Biochemist: The target is 3-hydroxyanthranilate 3,4-dioxygenase from Pseudomonadota: MSLKSFNLWGWIENNRHLLRPPVLNQTIFAEDDFIVMIVGGPNLRTDYHVDPFEEFFYQLKGNITLKTVQEKKLVDITINEGDIFLLPPNIPHSPQRPDPESIGMVIERIRPQGITDTFVWYCANCASKIWGKEIFVKNIVKDLPPVFEEYYGNIANGNCQNCGEKNPQKITV

The starting minibinder is: MKRFIIDFDIFARFMEEVYGVTDEDEIEEALENFKQQAREAGFPNLGVDEDDNPYIEAEDYESFENRLRAQLYANQR

Predicted structure:
């Protein structure tokens, strides 16, 4: 790799088509220790992600809501344009990016060998865990679809075992 | 396993369902970007054939639709 900087906004302007549905997310660095991603919109999610390491958020344009589950409660964190936020490890989180013009930067650690991520759904009424999957994420685009296929093709048709609320349905932006 | 072609009409339907996108020119561009993602990532059961048609391998049509939907949801973090 050449030791050169590049202009981030220039890259964004040349790659806006990849920051829209259905692609939305581009990894700009993933060499050794850090994964640096640029994430567009619109995108509303029902799944939560549990990362065993910290995640750093910076909203370059547009506001997002980072939904979380903390101590068995649904807790939303607003990250406004220009804000930075450091999410501690192991907090289930679900970014909501409703703005078509949203541009965020997310920085994560590359996972050491043998370390898993968890994708999990919580009841929207009582915050009880509905279902989740631990996976080894080597290629996020390749490794995630089976998890979503099982949730939306099966689990989503049921109801929360604690309170009876219908399990989360897909959200159209 | 059967190979189901993702034609424009089916792709447009799921783009509207998942993302609310209805503009035909935008959907055409999105389809080209989706095909390129499929070529580069080497997805299991998802590809682009020699005629440049995107496809998903599935047991039946219902499974095909579920997998296409799942792929579109999984394309974000």

Structural biologist: Every structure here is predicted, and each effect on binding reflects a computed interface score rather than a measurement.

Biochemist: What does Y19F do, in the binder's first helix?

Structural biologist: The predicted effect is neutral, so the parent sequence stays. Phenylalanine rests against the target's Pro21, Pro22 and Leu24 just as tyrosine does, suggesting that the hydroxyl adds little here.

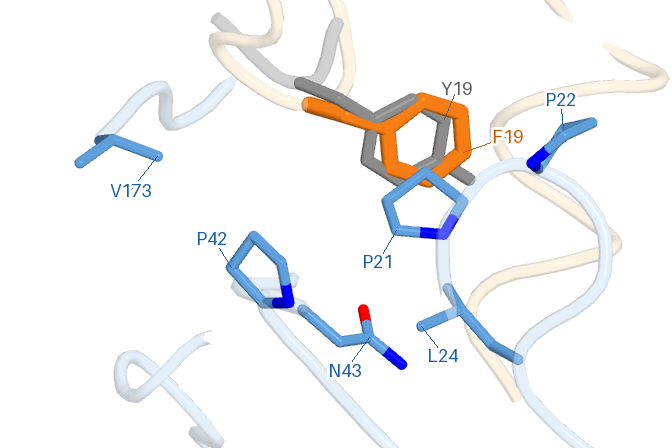
Y19F near Pro21, Pro22 and Leu24, with the old side chain gray, the new one orange and target residues blue. Only one of the repeated predictions is pictured each time, with dashes for its possible hydrogen bonds; the discussion ignores those that don't recur across predictions.

Biochemist: And R69Y, in the third helix?

Structural biologist: The modelled interaction gets stronger, and this becomes the parent sequence. Arg69 puts a positive charge beside the target's Lys170, whereas tyrosine lies against the target's Ile171. Trading repulsion for a nonpolar contact probably explains the gain, although the binder's Glu17 and Gln76 lose hydrogen bonds.

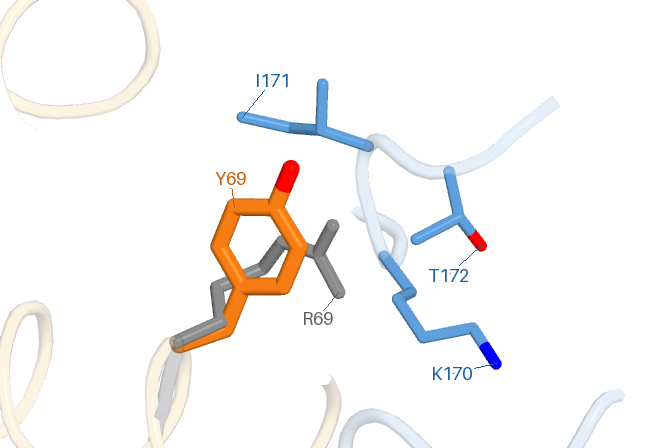
R69Y with the target's Lys170, Ile171 and Thr172.

Biochemist: What about E62Y, in the same helix?

Structural biologist: The score is essentially unchanged, and we keep Glu62. Its salt bridge to the target's Lys170 gives way to a glancing contact with Gly153. Other contacts come and go, perhaps offsetting the loss.

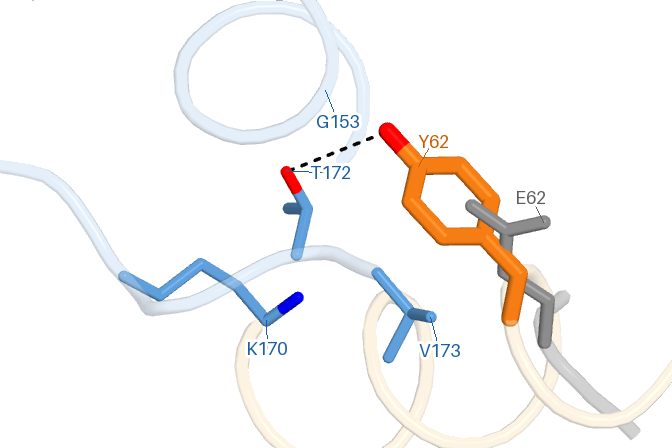
E62Y with the target's Gly153 and Lys170.

Biochemist: How does Y19K fare?

Structural biologist: It is far inferior by the score, and the binder can no longer be placed reliably. In this parent sequence, Tyr19 covers the target's Pro21, Pro22 and Leu24 and hydrogen-bonds to the Pro22 backbone. Since phenylalanine is tolerated, I infer that this greasy patch favors a ring over a flexible, charged chain.

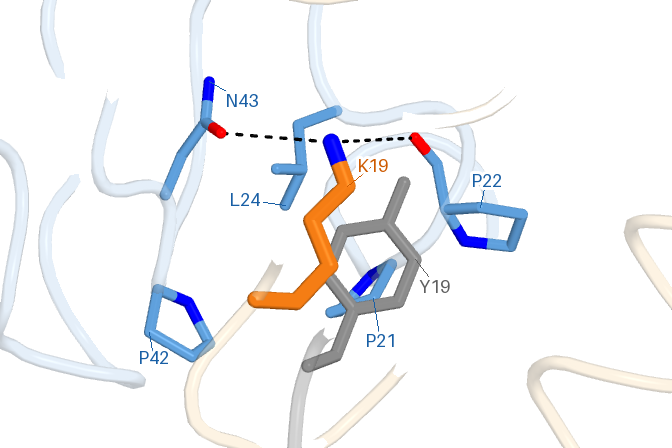
Y19K with the target's Pro21, Pro22 and Leu24.

Biochemist: What happens with R67W, in the third helix?

Structural biologist: The predicted effect is negative. Arg67 lies along the target's Glu149 and forms a salt bridge with it. Tryptophan only grazes that residue and has no charge to pair with it, which likely accounts for the drop.

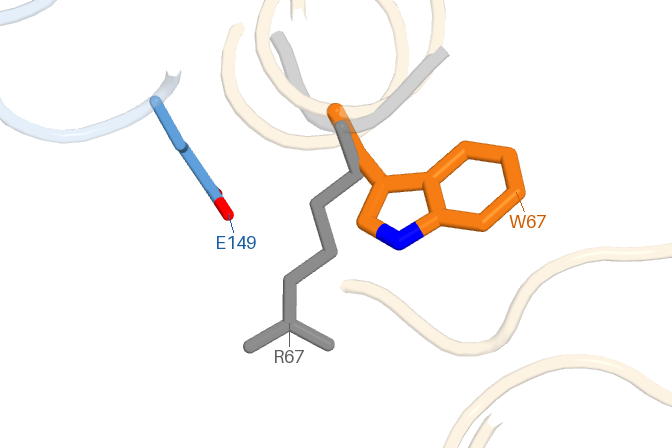
R67W with the target's Glu149.

Biochemist: And A70Y, one turn along?

Structural biologist: The modelled interaction weakens. Ala70 sits against Pro145, Phe148 and Glu149 on a target helix. Tyrosine keeps these contacts and reaches Tyr152 too, but its bulk may prevent the helices from settling closely together.

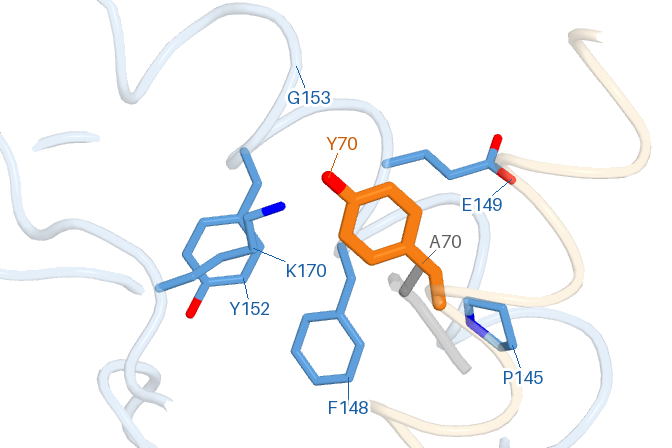
A70Y with the target's Pro145, Phe148, Glu149 and Tyr152.

Biochemist: What does A70F give?

Structural biologist: A design inferior by the score, so Ala70 stays. Phenylalanine adds contacts with the target's Tyr152 and Lys170, while the binder's Tyr73 loses its packing against Tyr152. Both rings do worse than alanine, pointing to size as the problem.

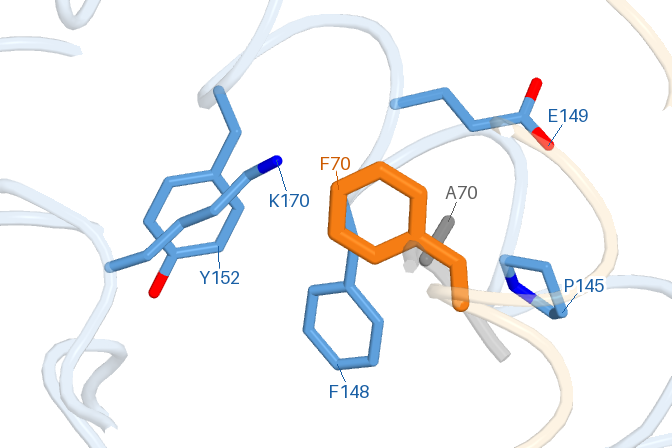
A70F with the target's Phe148, Tyr152 and Lys170.

Biochemist: What about F43Y, in a binder loop?

Structural biologist: The predicted effect is positive, and Tyr43 joins the parent sequence. Either ring leans on the target's Lys142, so the local contact doesn't explain it. Elsewhere, the binder's Val21 meets the target's Pro21, and the binder's Tyr69 gains packing against Tyr152 and a hydrogen bond to the Ile171 backbone. A subtle repositioning may be responsible.

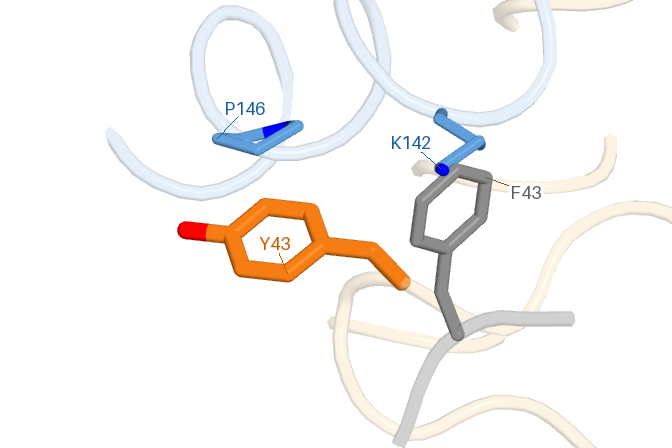
F43Y near the target's Lys142 and Pro146, with the old binder superimposed on the new pose.

Biochemist: How about Y73W, late in the third helix?

Structural biologist: This is inferior by the score. Tyr73 nestles among the target's Arg45, Asp47, Phe148 and Tyr152, hydrogen-bonding to Arg45, Thr46, Asp47 and Tyr152. Tryptophan still finds plenty to touch, including Leu44 and Ile171, but makes none of those bonds. The site seems to need tyrosine's hydroxyl along with its ring.

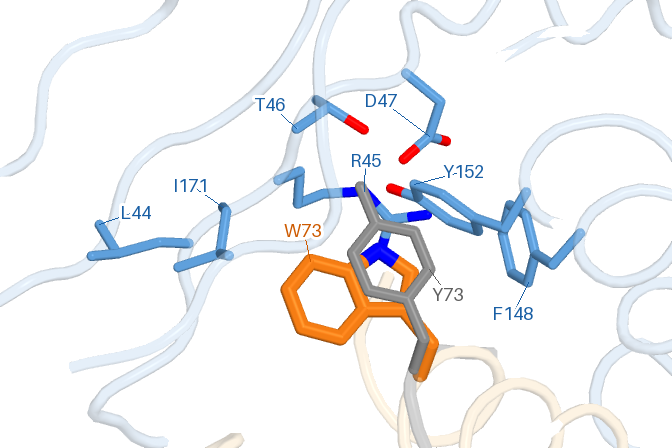
Y73W with the target's Arg45, Thr46, Asp47, Phe148 and Tyr152.

Biochemist: What does V18E do, in the first helix?

Structural biologist: It weakens the modelled interaction. Val18 only brushes the target's Ile171, and glutamate finds no lasting partner. The cost may be indirect, because the binder's neighboring Glu17, Tyr19 and Val21 lose contacts with the target's Val173, Pro22 and Pro21, respectively.

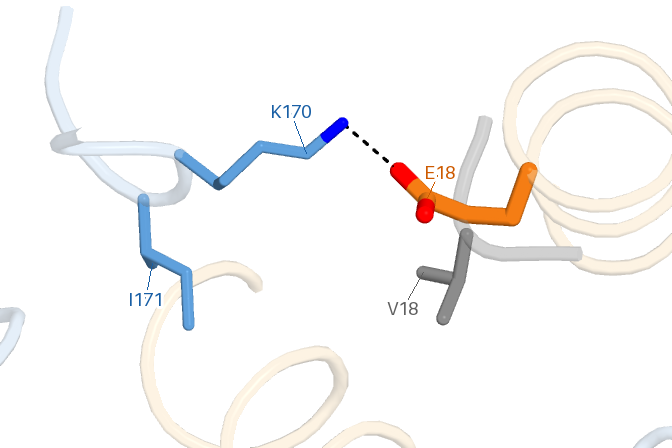
V18E with the target's Lys170 and Ile171.

Biochemist: And E17D, next door?

Structural biologist: The predicted effect is negative. Both residues make the same backbone-to-backbone hydrogen bond with the target's Val173, so that contact offers no explanation. The binder's Gln71 does lose contact with the target's Pro145, and aspartate generally suits helices less well than glutamate, but either cause is speculative.

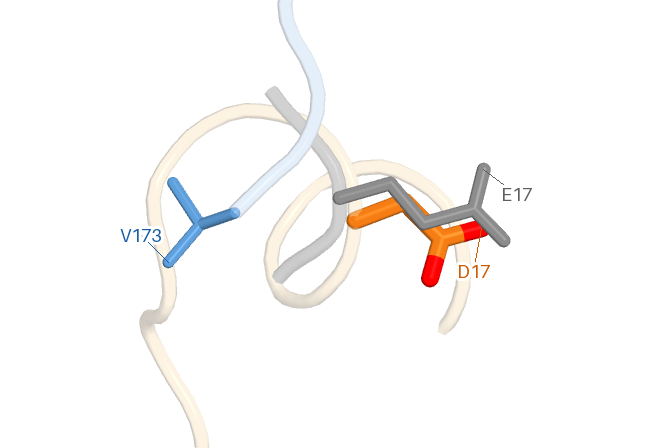
E17D with the target's Val173.

Biochemist: How does R67K compare with the parent sequence?

Structural biologist: It is inferior by the score. Lysine retains the packing and salt bridge with the target's Glu149, yet the binder's Glu17, Tyr69 and Tyr73 lose hydrogen bonds to the target backbone. Charge alone appears insufficient, and arginine's longer reach and broad guanidinium group may hold the helix in a better position.

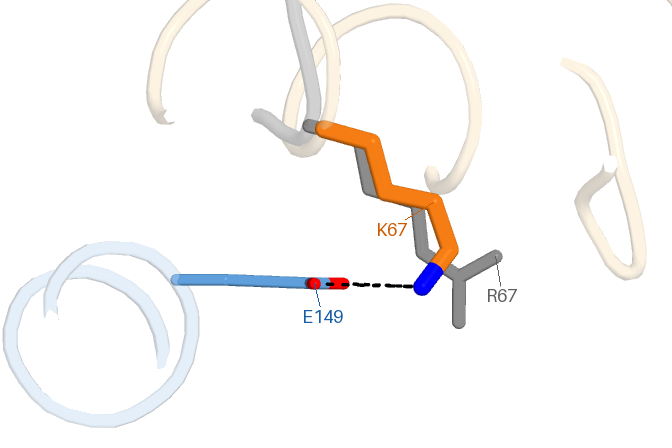
R67K with the target's Glu149.

Biochemist: And R67D?

Structural biologist: The modelled interaction gets much weaker. Aspartate still touches the target's Glu149, but now negative charge faces negative charge. Repulsion in place of a salt bridge plausibly makes this costlier than tryptophan or lysine. Arg67 stays.

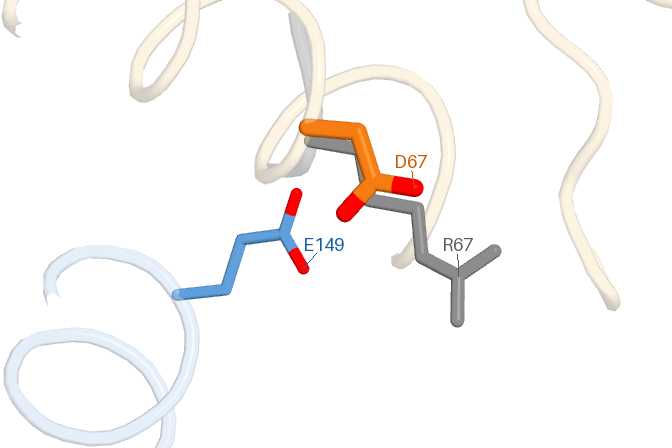
R67D with the target's Glu149.

Biochemist: What comes of N66H, beside it?

Structural biologist: A negative predicted effect. Asn66 touches the target's Glu149 and hydrogen-bonds to its backbone. Histidine instead meets Gly153 and bonds to Lys170, which apparently doesn't repay the lost hold on Glu149.

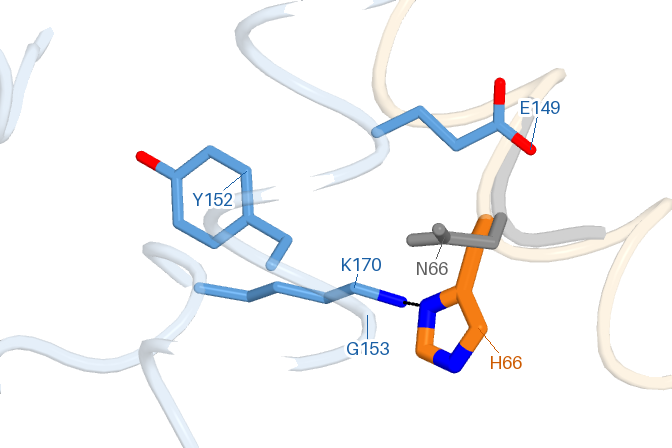
N66H with the target's Glu149, Gly153 and Lys170.

Biochemist: What about R77E, at the binder's C-terminus?

Structural biologist: The modelled interaction is weaker. Arg77 forms a salt bridge with the target's Glu108, hydrogen-bonds to His49 and touches Ile140. Glutamate pairs with the target's Arg97 instead and meets Val39 and Pro95, but lands near the like-charged Glu55. The binder's Tyr73 also loses its grip on the target's Asp47, so the new salt bridge seems a poor exchange.

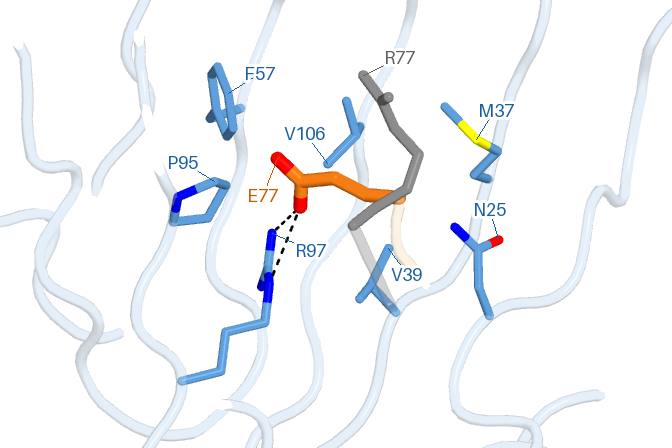
R77E with the target's Val39, Pro95 and Arg97.

Biochemist: How does M15R do, in the first helix?

Structural biologist: The predicted effect is strongly negative, and no trustworthy binding arrangement emerges. Met15 lies on the target's Pro21 and Pro22. As with lysine at binder position 19, a charged group is probably ill suited to this nonpolar surface.

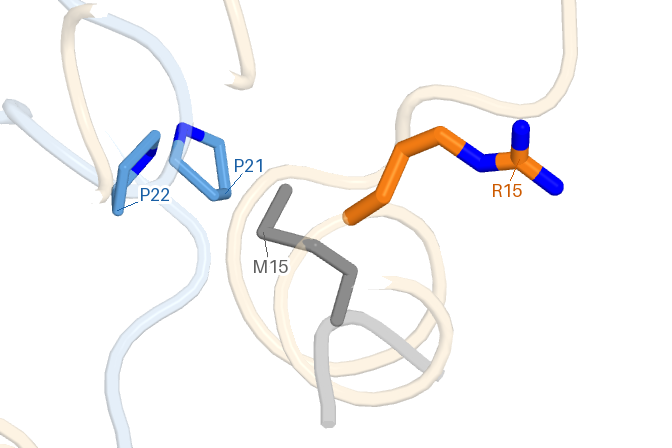
M15R near the target's Pro21 and Pro22, with the variant superimposed on the earlier design's pose.

Biochemist: And E16Q, the following residue?

Structural biologist: It is superior by the score and is carried into the parent sequence. Glutamate and glutamine both just skim the target's Val173. The substitution removes a negative charge with little change in shape, but the contacts don't reveal why that helps.

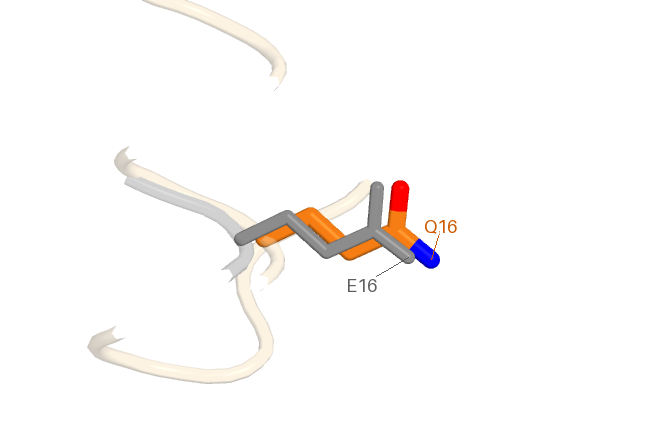
E16Q, with no target residue near enough to be drawn.

Biochemist: What does N33Q do, in the second helix?

Structural biologist: The modelled interaction becomes far weaker. Asn33 lightly touches the target's His17 and Val23, and glutamine merely adds a faint contact with Leu18, which hardly explains so large a drop. The longer side chain may shift the binder, since its Leu72 leaves the target's Pro22 and its Tyr73 loses hydrogen bonds to Arg45 and Tyr152.

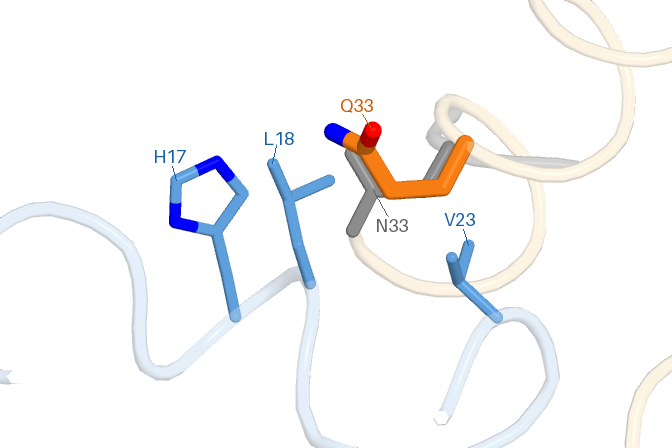
N33Q with the target's His17, Leu18 and Val23.

Biochemist: Which design is best overall?

Structural biologist: The one carrying E16Q+F43Y+R69Y, which is far superior to the start by the score and has a confidently predicted interface. Its sequence is: MKRFIIDFDIFARFMQEVYGVTDEDEIEEALENFKQQAREAGYPNLGVDEDDNPYIEAEDYESFENRLYAQLYANQR

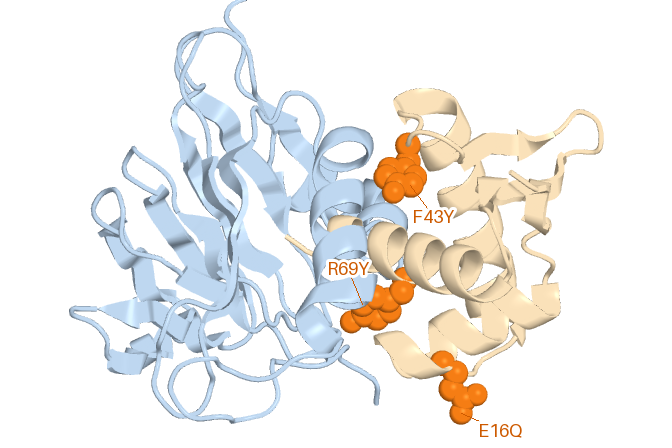
The final complex, with the target pale blue, the binder pale orange and side chains that differ from the start as orange spheres.

Biochemist: So what does this target want from a binder?

Structural biologist: The predictions favor nonpolar cover for the target's Pro21 and Pro22, with methionine at binder position 15 and an aromatic ring at 19. Along the target helix bearing Pro145, Phe148 and Glu149, they favor asparagine at binder position 66, arginine at 67 and a small alanine at 70. Tyrosine suits 69, beside the target's Tyr152, Lys170 and Ile171, and also 73, where it combines packing with hydrogen bonds around Asp47. Arginine at 77 pairs with the target's Glu108. At the margins, Tyr43 and Gln16 are preferred in the binder, for less clear reasons.

They disfavor positive charge on the proline patch, acids at binder positions 18, 67 and 77, and large rings at 70. Even conservative changes deserve caution, since E17D, R67K and especially N33Q all weaken the modelled interaction.